# Fitting a minibinder to a lysine-rich surface

How does a binder grip a small nonpolar patch surrounded by long, positively charged side chains? That is the problem posed by this site on the DUF1828 domain-containing protein of Lapidilactobacillus dextrinicus, where valines and a proline lie among lysines and arginines. All structures and binding effects described here are computed, and none has been measured.

Target sequence: MQTITKQTTIRWVKQRLKHGNFKQITLLTFKKDRQIIINDDDGLFSLDEQGYQQVSYTDLDQQAVIKLLKKLLVVEFPRSHTIYVQVIEK

Starting binder, 93 residues: QDEFTEEEAIEMLREMGEGNVKEMGEMFKEFEEMIDEKMKENGDSEELRELREFLNELKAMENDPERLRELKEKLLRNARKFARLIDVLFREQ

The predicted pose of the binder on its target:
Amino acid sequence: MQTITKQTTIRWVKQRLKHGNFKQITLLTFKKDRQIIINDDDGLFSLDEQGYQQVSYTDLDQQAVIKLLKKLLVVEFPRSHTIYVQVIEK
Amino acid sequence: QDEFTEEEAIEMLREMGEGNVKEMGEMFKEFEEMIDEKMKENGDSEELRELREFLNELKAMENDPERLRELKEKLLRNARKFARLIDVLFREQ
Repeated sequence: MQTITKQTTIRWVKQRLKHGNFKQITLLTFKKDRQIIINDDDGLFSLDEQGYQQVSYTDLDQQAVIKLLKKLLVVEFPRSHTIYVQVIEK
Repeated sequence: QDEFTEEEAIEMLREMGEGNVKEMGEMFKEFEEMIDEKMKENGDSEELRELREFLNELKAMENDPERLRELKEKLLRNARKFARLIDVLFREQ
């Protein structure tokens, strides 16, 4: 399973959103007990938050995904220096 | 415009329960390390020094049940600064 650092997560995800080269990105805590799932539906994104909070966000543009992700790195990944990443490509 | 507002930071904090706040408090050392790295890369700035000082105040309150309520209240009173902290920590370079 691929990993990224918490500090580089925003840049990494931003590049993927810009290039649109995925169907789904899953970001997981080290214990894999919390996760965030980002889906690309023809350039309109959704995000599923599954952890301390259980919320689904729809009809997100790239900026909204990034802003939401900044919040969620604090809320759902407070102890994670390293984040596991799964990508399903188009 | 992907920067957090004060209002958004307040909403975030109000949604966090005690366990979530406690775990966030335990990562303040990591936040300090991230600020220190940004100071090395971008040089000292007044903003970075202010955020580091704010973070030092927050660290003094972590891991004490009586202080968890004080920690959340302090963050709420300083929600603008907390929003800036999050933005700076995850700012793309």

Each candidate makes replacements in the reference, the best binder so far, and is compared with it.

## Candidate 1

Q: What happens on changing glutamate 15 to isoleucine and glutamine 93 to aspartate? In helix 1, Glu15 forms a salt bridge with target Lys71, while the terminal Gln93 grazes target Arg11.

A: Predicted affinity rises, and this becomes the reference. Ile15 rests against target Gln53 and Val75, and Asp93 makes no lasting contact. Covering nonpolar surface may be worth more than the old salt bridge, though neither replacement is tested alone.

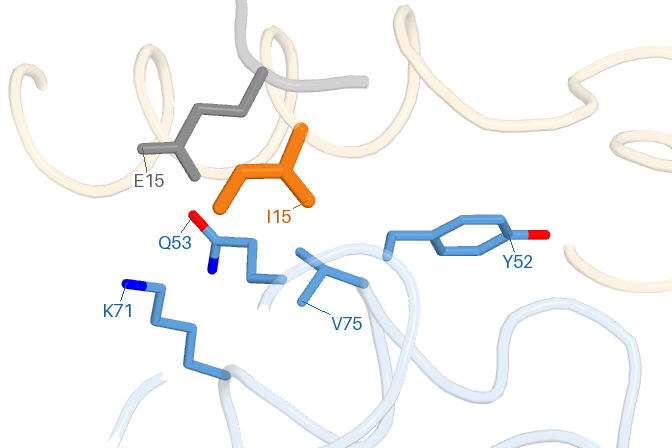
Glutamate 15 (gray) to isoleucine (orange), with target Tyr52, Gln53, Lys71 and Val75 (blue) and the old binder overlaid on the new pose. Each close-up shows one of several predicted models, with close polar atoms joined by dashes; only those that persist from model to model count as bonds in the text.

## Candidate 2

Q: What about shortening two acids, glutamate 11 to aspartate and glutamate 26 to aspartate? Glu11 in helix 1 brushes target Lys71, and Glu26 in helix 2 currently has no steady partner.

A: The pair is predicted to be beneficial and is carried forward. Asp11 forms a salt bridge with target Lys71, and Asp26 with target Arg79. The shorter side chains may hold their charges in better positions.

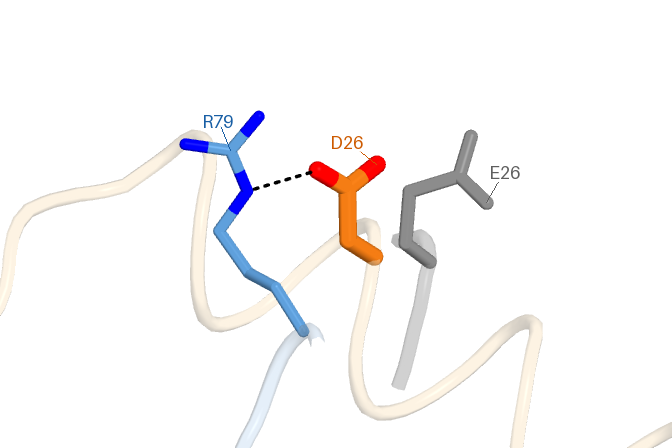
Glutamate 26 to aspartate, with target Arg79.

## Candidate 3

Q: How do aspartate 2 to threonine and aspartate 93 to glutamine fare? At opposite ends of the binder, Asp2 skims target Gln63, Lys67 and Lys70, while Asp93 has no stable contact.

A: Predicted affinity falls sharply, and the binder cannot be placed reliably. Removing two negative charges may weaken attraction to this basic surface.

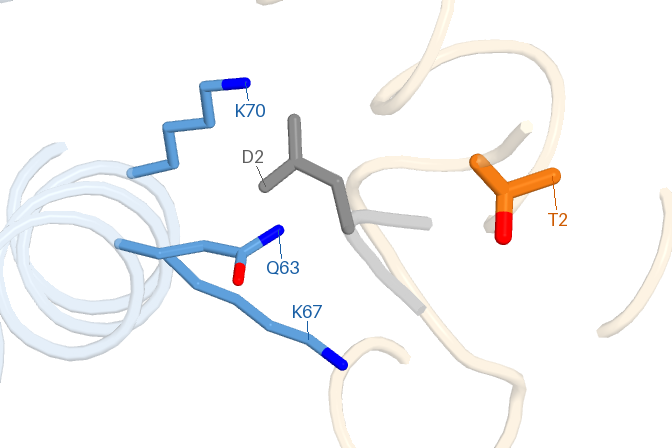
Aspartate 2 to threonine, overlaid on the earlier pose, with target Gln63, Lys67 and Lys70.

## Candidate 4

Q: What does aspartate 2 to threonine do alone, given those same light contacts?

A: It is predicted to be deleterious, though less so than the pair. Thr2 only grazes target Lys67. The comparison suggests that both terminal acids contribute, perhaps through longer-range attraction.

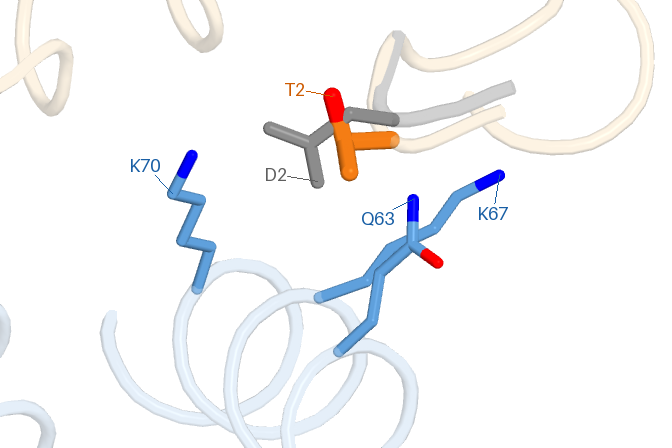
Aspartate 2 to threonine, with target Gln63, Lys67 and Lys70.

## Candidate 5

Q: In helix 2, Met27 lies against target Pro78, and Glu37 against target Gln7. What follows from methionine 27 to serine with glutamate 37 to serine?

A: Predicted affinity falls steeply. Ser37 hydrogen-bonds to target Gln7, but Ser27 hardly reaches target Val74 and Pro78. Lost nonpolar packing is a plausible cause.

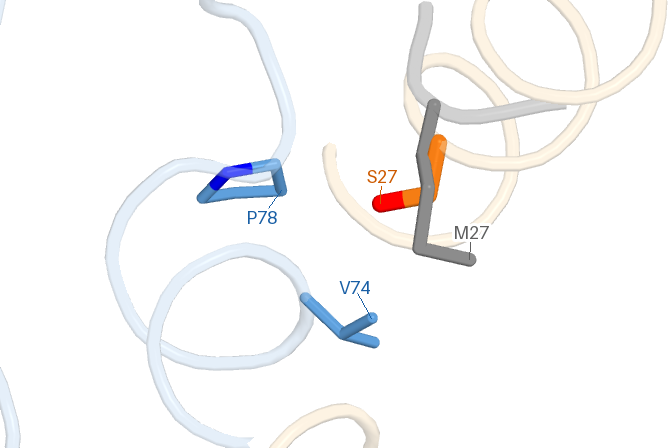
Methionine 27 to serine, with target Val74 and Pro78.

## Candidate 6

Q: And methionine 27 to serine by itself, at the contact with target Pro78?

A: This is predicted to be strongly deleterious. Ser27 hydrogen-bonds to the proline's backbone, while binder Glu30 loses target His81. A small polar group apparently cannot substitute for methionine covering the proline ring.

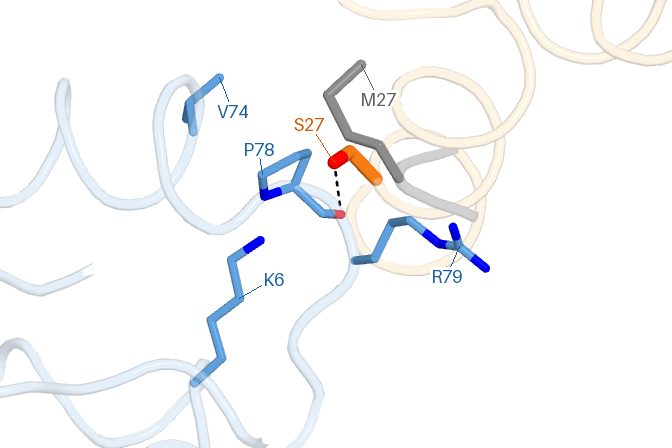
Methionine 27 to serine, with target Lys6, Val74, Pro78 and Arg79.

## Candidate 7

Q: What comes of phenylalanine 90 to tyrosine and glutamate 92 to aspartate? Phe90 in helix 4 nestles among target Lys6, Ile10, Lys70, Leu73 and Val74, and Glu92 in the tail pairs with target Lys14.

A: Predicted affinity falls greatly. Asp92 bridges to target Arg11 and Lys14, but binder Tyr90 and Phe31 both lack the earlier packing against target Val74. The added hydroxyl may suit this nonpolar patch poorly, though either replacement could be responsible.

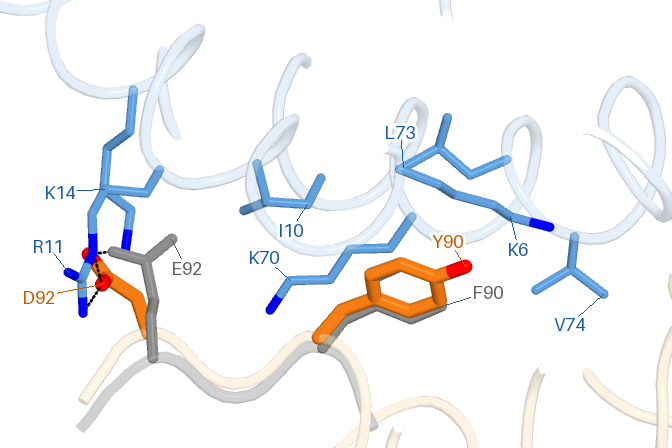
Phenylalanine 90 to tyrosine and glutamate 92 to aspartate, with target Lys6, Ile10, Arg11, Lys14, Lys70, Leu73 and Val74.

## Candidate 8

Q: How about phenylalanine 4 to leucine, isoleucine 15 to valine and glutamate 92 to aspartate? Phe4, in the opening loop, lies across target Lys67, Lys70 and Lys71. Ile15 touches target Gln53 and Val75, and Glu92 pairs with target Lys14.

A: The combination is predicted to be deleterious. Leu4 loses target Lys70 and Val15 loses target Val75, while Asp92 keeps the salt bridge. The smaller side chains probably bury less surface.

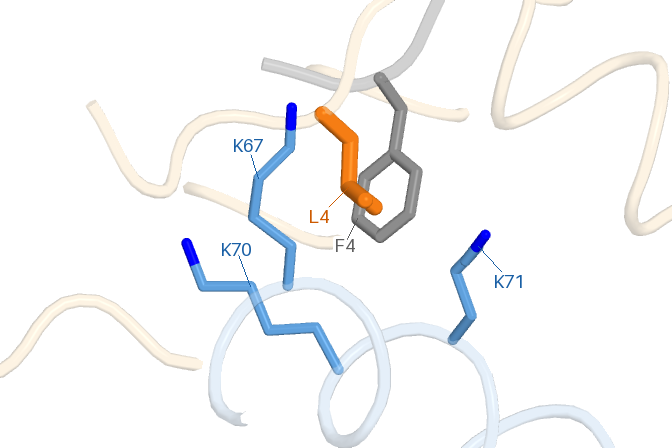
Phenylalanine 4 to leucine, with target Lys67, Lys70 and Lys71.

## Candidate 9

Q: What results from glutamine 1 to asparagine, aspartate 2 to threonine and glutamate 8 to aspartate? Target Lys67 hydrogen-bonds to the binder's Gln1 backbone and pairs with Glu8 of helix 1, while Asp2 makes only glancing contacts.

A: Predicted affinity falls a long way. Asp8 retains the salt bridge, but target Lys67 loses its backbone bonds to binder positions 1 and 3 and its packing with binder Phe4. The opening loop seems to settle less favorably.

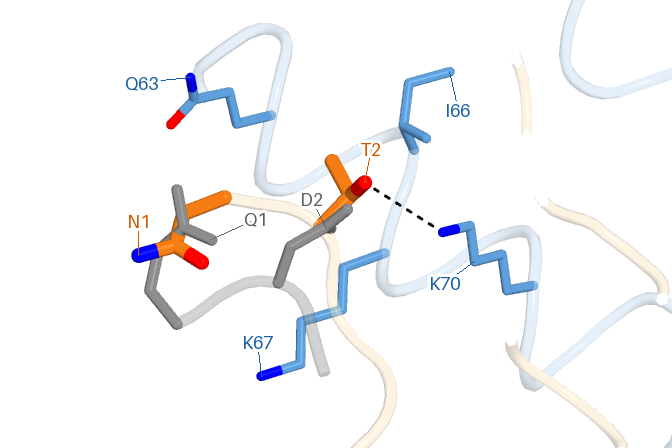
Aspartate 2 to threonine and glutamine 1 to asparagine, with target Gln63, Ile66, Lys67 and Lys70.

## Candidate 10

Q: What of phenylalanine 4 to leucine, lysine 38 to glutamine and aspartate 93 to glutamine? Phe4 spans three target lysines, whereas Lys38 in helix 2 and Asp93 have no steady partners.

A: Predicted affinity falls. Of those lysines, Leu4 keeps only Lys71, which loses its salt bridge to binder Asp11. A broad ring may cover the lysines' hydrocarbon stems better than leucine does.

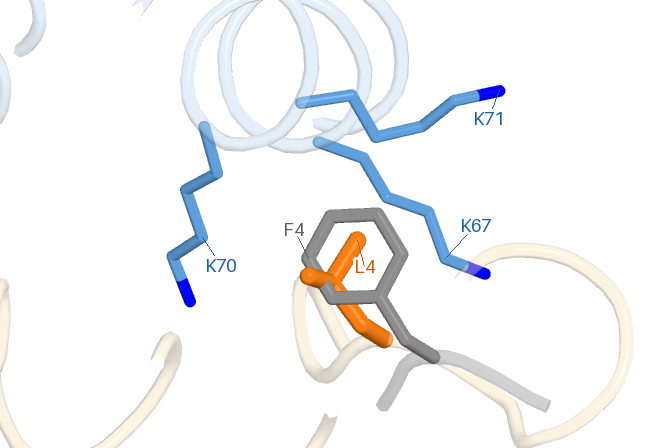
Phenylalanine 4 to leucine, with target Lys67, Lys70 and Lys71.

## Candidate 11

Q: What if phenylalanine 4 to leucine and isoleucine 15 to valine come with lysine 59 to isoleucine? Phe4 covers the target lysines, Ile15 meets target Gln53 and Val75, and Lys59 in helix 3 makes no lasting contact.

A: The set is predicted to be highly deleterious. Val15 keeps both partners, but Leu4 merely brushes target Lys67, and binder Phe90 loses target Val74. Weaker packing is a likely cause, while contacts reveal nothing about Ile59's role.

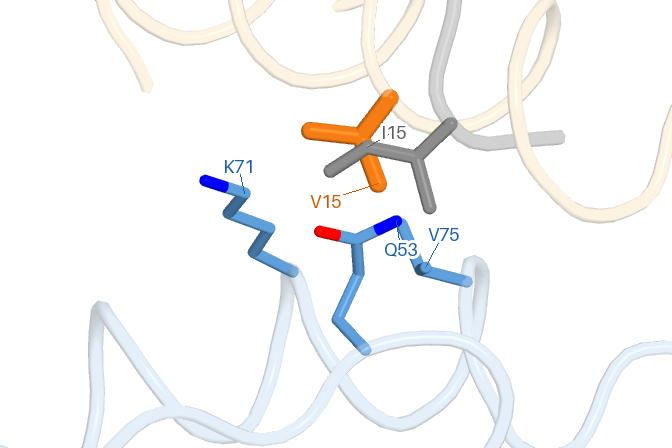
Isoleucine 15 to valine, with target Gln53, Lys71 and Val75.

## Candidate 12

Q: Neither Gly19, in the loop after helix 1, nor Asp93 steadily touches the target. What do glycine 19 to tyrosine and aspartate 93 to glutamine do?

A: Together they are predicted to be neutral, so the reference stays. Tyr19 fits against target Tyr52, Val75 and Pro78 and hydrogen-bonds to the target backbone at Val74 and Val75. These contacts alone do not explain the result; losing the terminal acid might offset a gain.

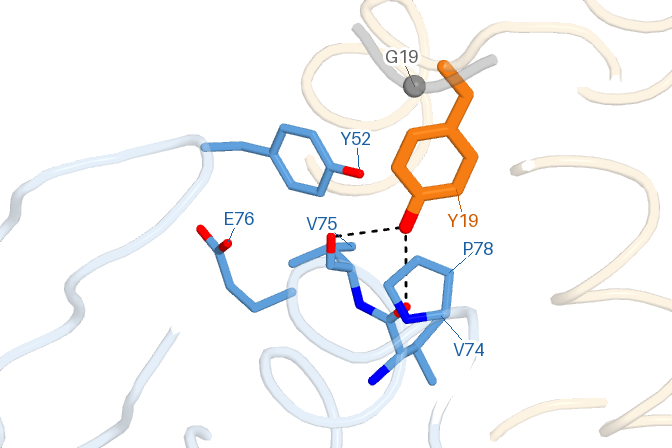
Glycine 19 to tyrosine, with target Tyr52, Val74, Val75, Glu76 and Pro78.

## Candidate 13

Q: How does glutamate 8 to aspartate combine with glutamate 30 to isoleucine? Glu8 pairs with target Lys67, and Glu30 in helix 2 touches and hydrogen-bonds to target His81.

A: Predicted affinity falls sharply. Ile30 meets target Arg79 and His81. Asp8 keeps its salt bridge, but binder Gln1 and Phe4 lose their hold on target Lys67, hinting that the shorter acid disturbs the opening loop.

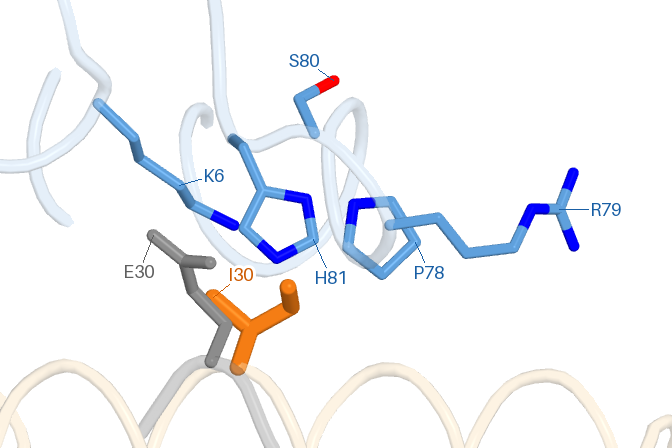
Glutamate 30 to isoleucine, with target Lys6, Pro78, Arg79, Ser80 and His81.

## Candidate 14

Q: What does glutamate 30 to isoleucine do alone, at the contact with target His81?

A: Predicted affinity rises, giving a new reference. Ile30 leans on the histidine, suggesting that nonpolar packing serves better here than the hydrogen bond. This also implicates Asp8 in the previous candidate's fall.

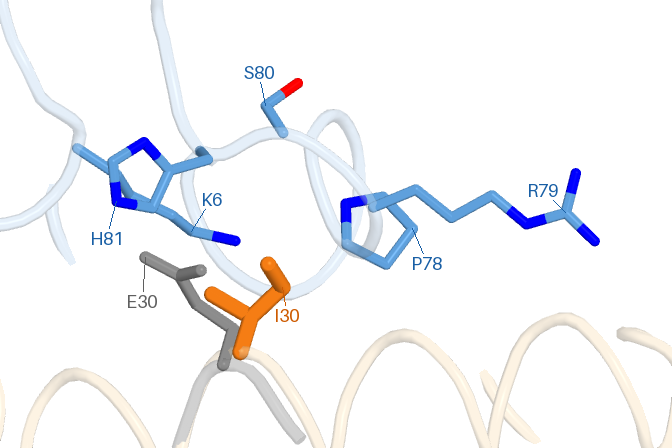
Glutamate 30 to isoleucine, with target Lys6, Pro78, Arg79, Ser80 and His81.

## Candidate 15

Q: How does this reference respond to aspartate 2 to threonine and methionine 27 to serine? Asp2 skims target Gln63 and Lys67, and Met27 covers target Pro78.

A: The pair is predicted to be severely deleterious. No trustworthy pose emerges, so contacts cannot be read, but each replacement has already lowered predicted affinity on its own.

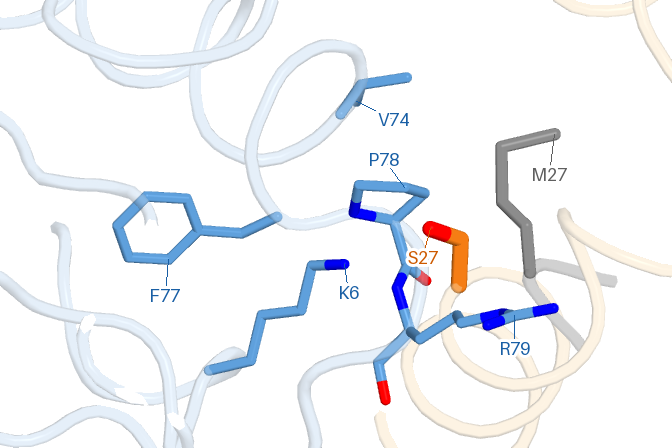
Methionine 27 to serine, overlaid on the earlier pose, with target Lys6, Val74, Phe77, Pro78 and Arg79.

## Candidate 16

Q: What follows from glutamine 1 to asparagine, glycine 19 to tyrosine and glutamate 23 to aspartate? Gln1 now hydrogen-bonds to target Gln63, and Gly19 has no steady partner. Glu23 in helix 2 lies against target Tyr52, Pro78 and Arg79, hydrogen-bonding to the tyrosine.

A: Predicted affinity rises, and all three are carried forward. Asn1 bonds through its backbone to target Lys67, Asp23 keeps the hydrogen bond and the proline contact, and Tyr19 repeats its interactions from candidate 12. Filling the space beside the loop plausibly helps, but the tyrosine cannot be credited alone.

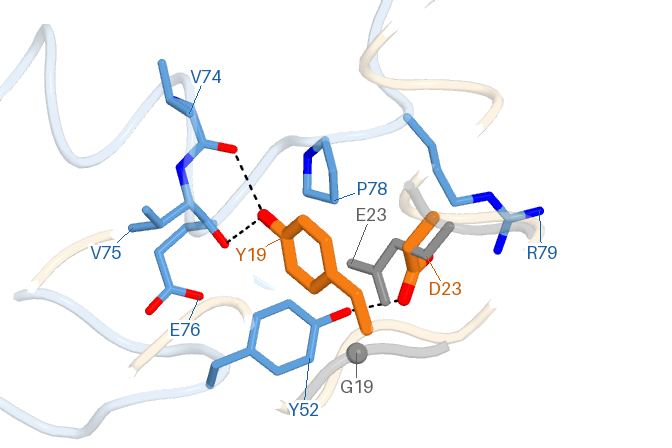
Glutamate 23 to aspartate and glycine 19 to tyrosine, with target Tyr52, Val74, Val75, Glu76, Pro78 and Arg79.

## Candidate 17

Q: What about aspartate 2 to threonine, glutamate 8 to aspartate and glutamate 18 to lysine? Asp2 grazes target Gln63, Lys67 and Lys70, Glu8 pairs with target Lys67, and Glu18 in helix 1 rests on target Tyr52.

A: Predicted affinity falls steeply, leaving no dependable pose. Making the binder less negative may compound the harm seen earlier with Thr2 and Asp8, though Lys18's share is unknown.

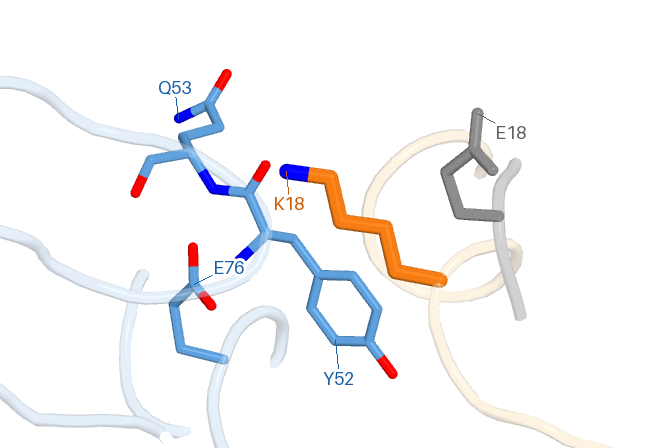
Glutamate 18 to lysine, overlaid on the earlier pose, with target Tyr52, Gln53 and Glu76.

## Candidate 18

Q: How do phenylalanine 4 to leucine and aspartate 93 to glutamine fare? Phe4 still spans target Lys67, Lys70 and Lys71, and Asp93 has no stable contact.

A: They are predicted to be strongly deleterious. Neither new residue holds the target, the binder shifts, and its Ile15, Met16 and Glu18 each lose a contact. The ring may help anchor helix 1, although lost charge could also matter.

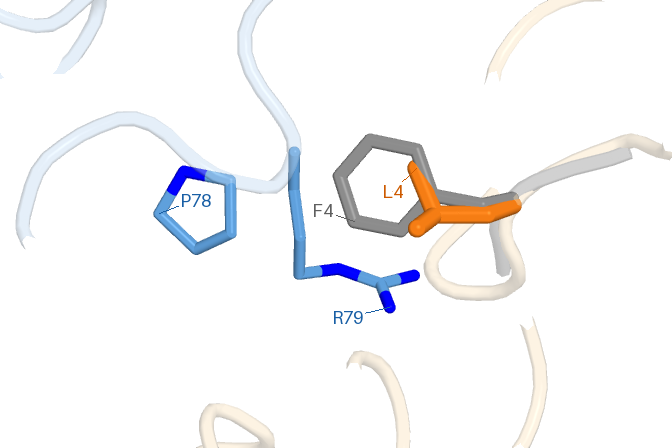
Phenylalanine 4 to leucine, with target Pro78 and Arg79 and the old binder overlaid on the new pose.

## What this target wants

Candidate 16 is the best overall, with a confidently modelled interface and predicted affinity far above that of the start.

Its sequence: NDEFTEEEAIDMLRIMGEYNVKDMGDMFKIFEEMIDEKMKENGDSEELRELREFLNELKAMENDPERLRELKEKLLRNARKFARLIDVLFRED

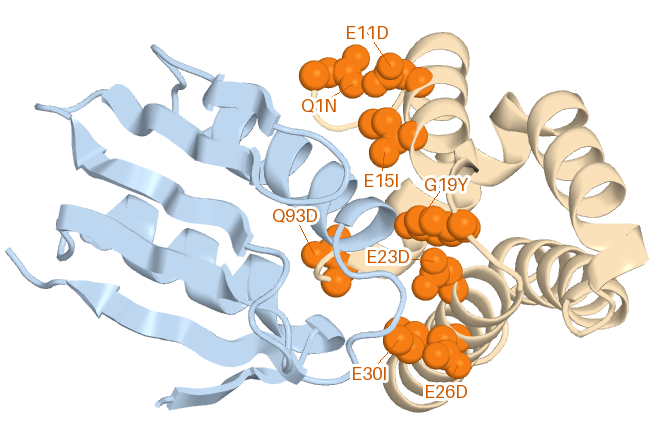
The final complex, with the target pale blue, the binder pale orange and side chains that differ from the start as orange spheres.

The predictions favor generous nonpolar cover for target Val74, Val75 and Pro78, supplied by binder Met12, Ile15, Met16, Tyr19, Met27, Phe31, Ile86 and Phe90. Binder Ile30 extends this cover to target His81, and binder Phe4 lays a ring across the lysine stems. The evidence is clearest for Met27 and Ile30, whose positions are tested singly.

Around this core, the predictions favor acids of suitable reach: binder Glu8, Asp11, Asp26 and Glu92 face target Lys67, Lys71, Arg79 and Lys14, respectively. They also favor keeping binder Asp2, and probably Asp93, despite scant direct contact.

They argue against serine at binder position 27, threonine at 2 and aspartate at 8. Leucine at 4, valine at 15, tyrosine at 90 and aspartate at 92 also look unfavorable, though each is seen only in combinations.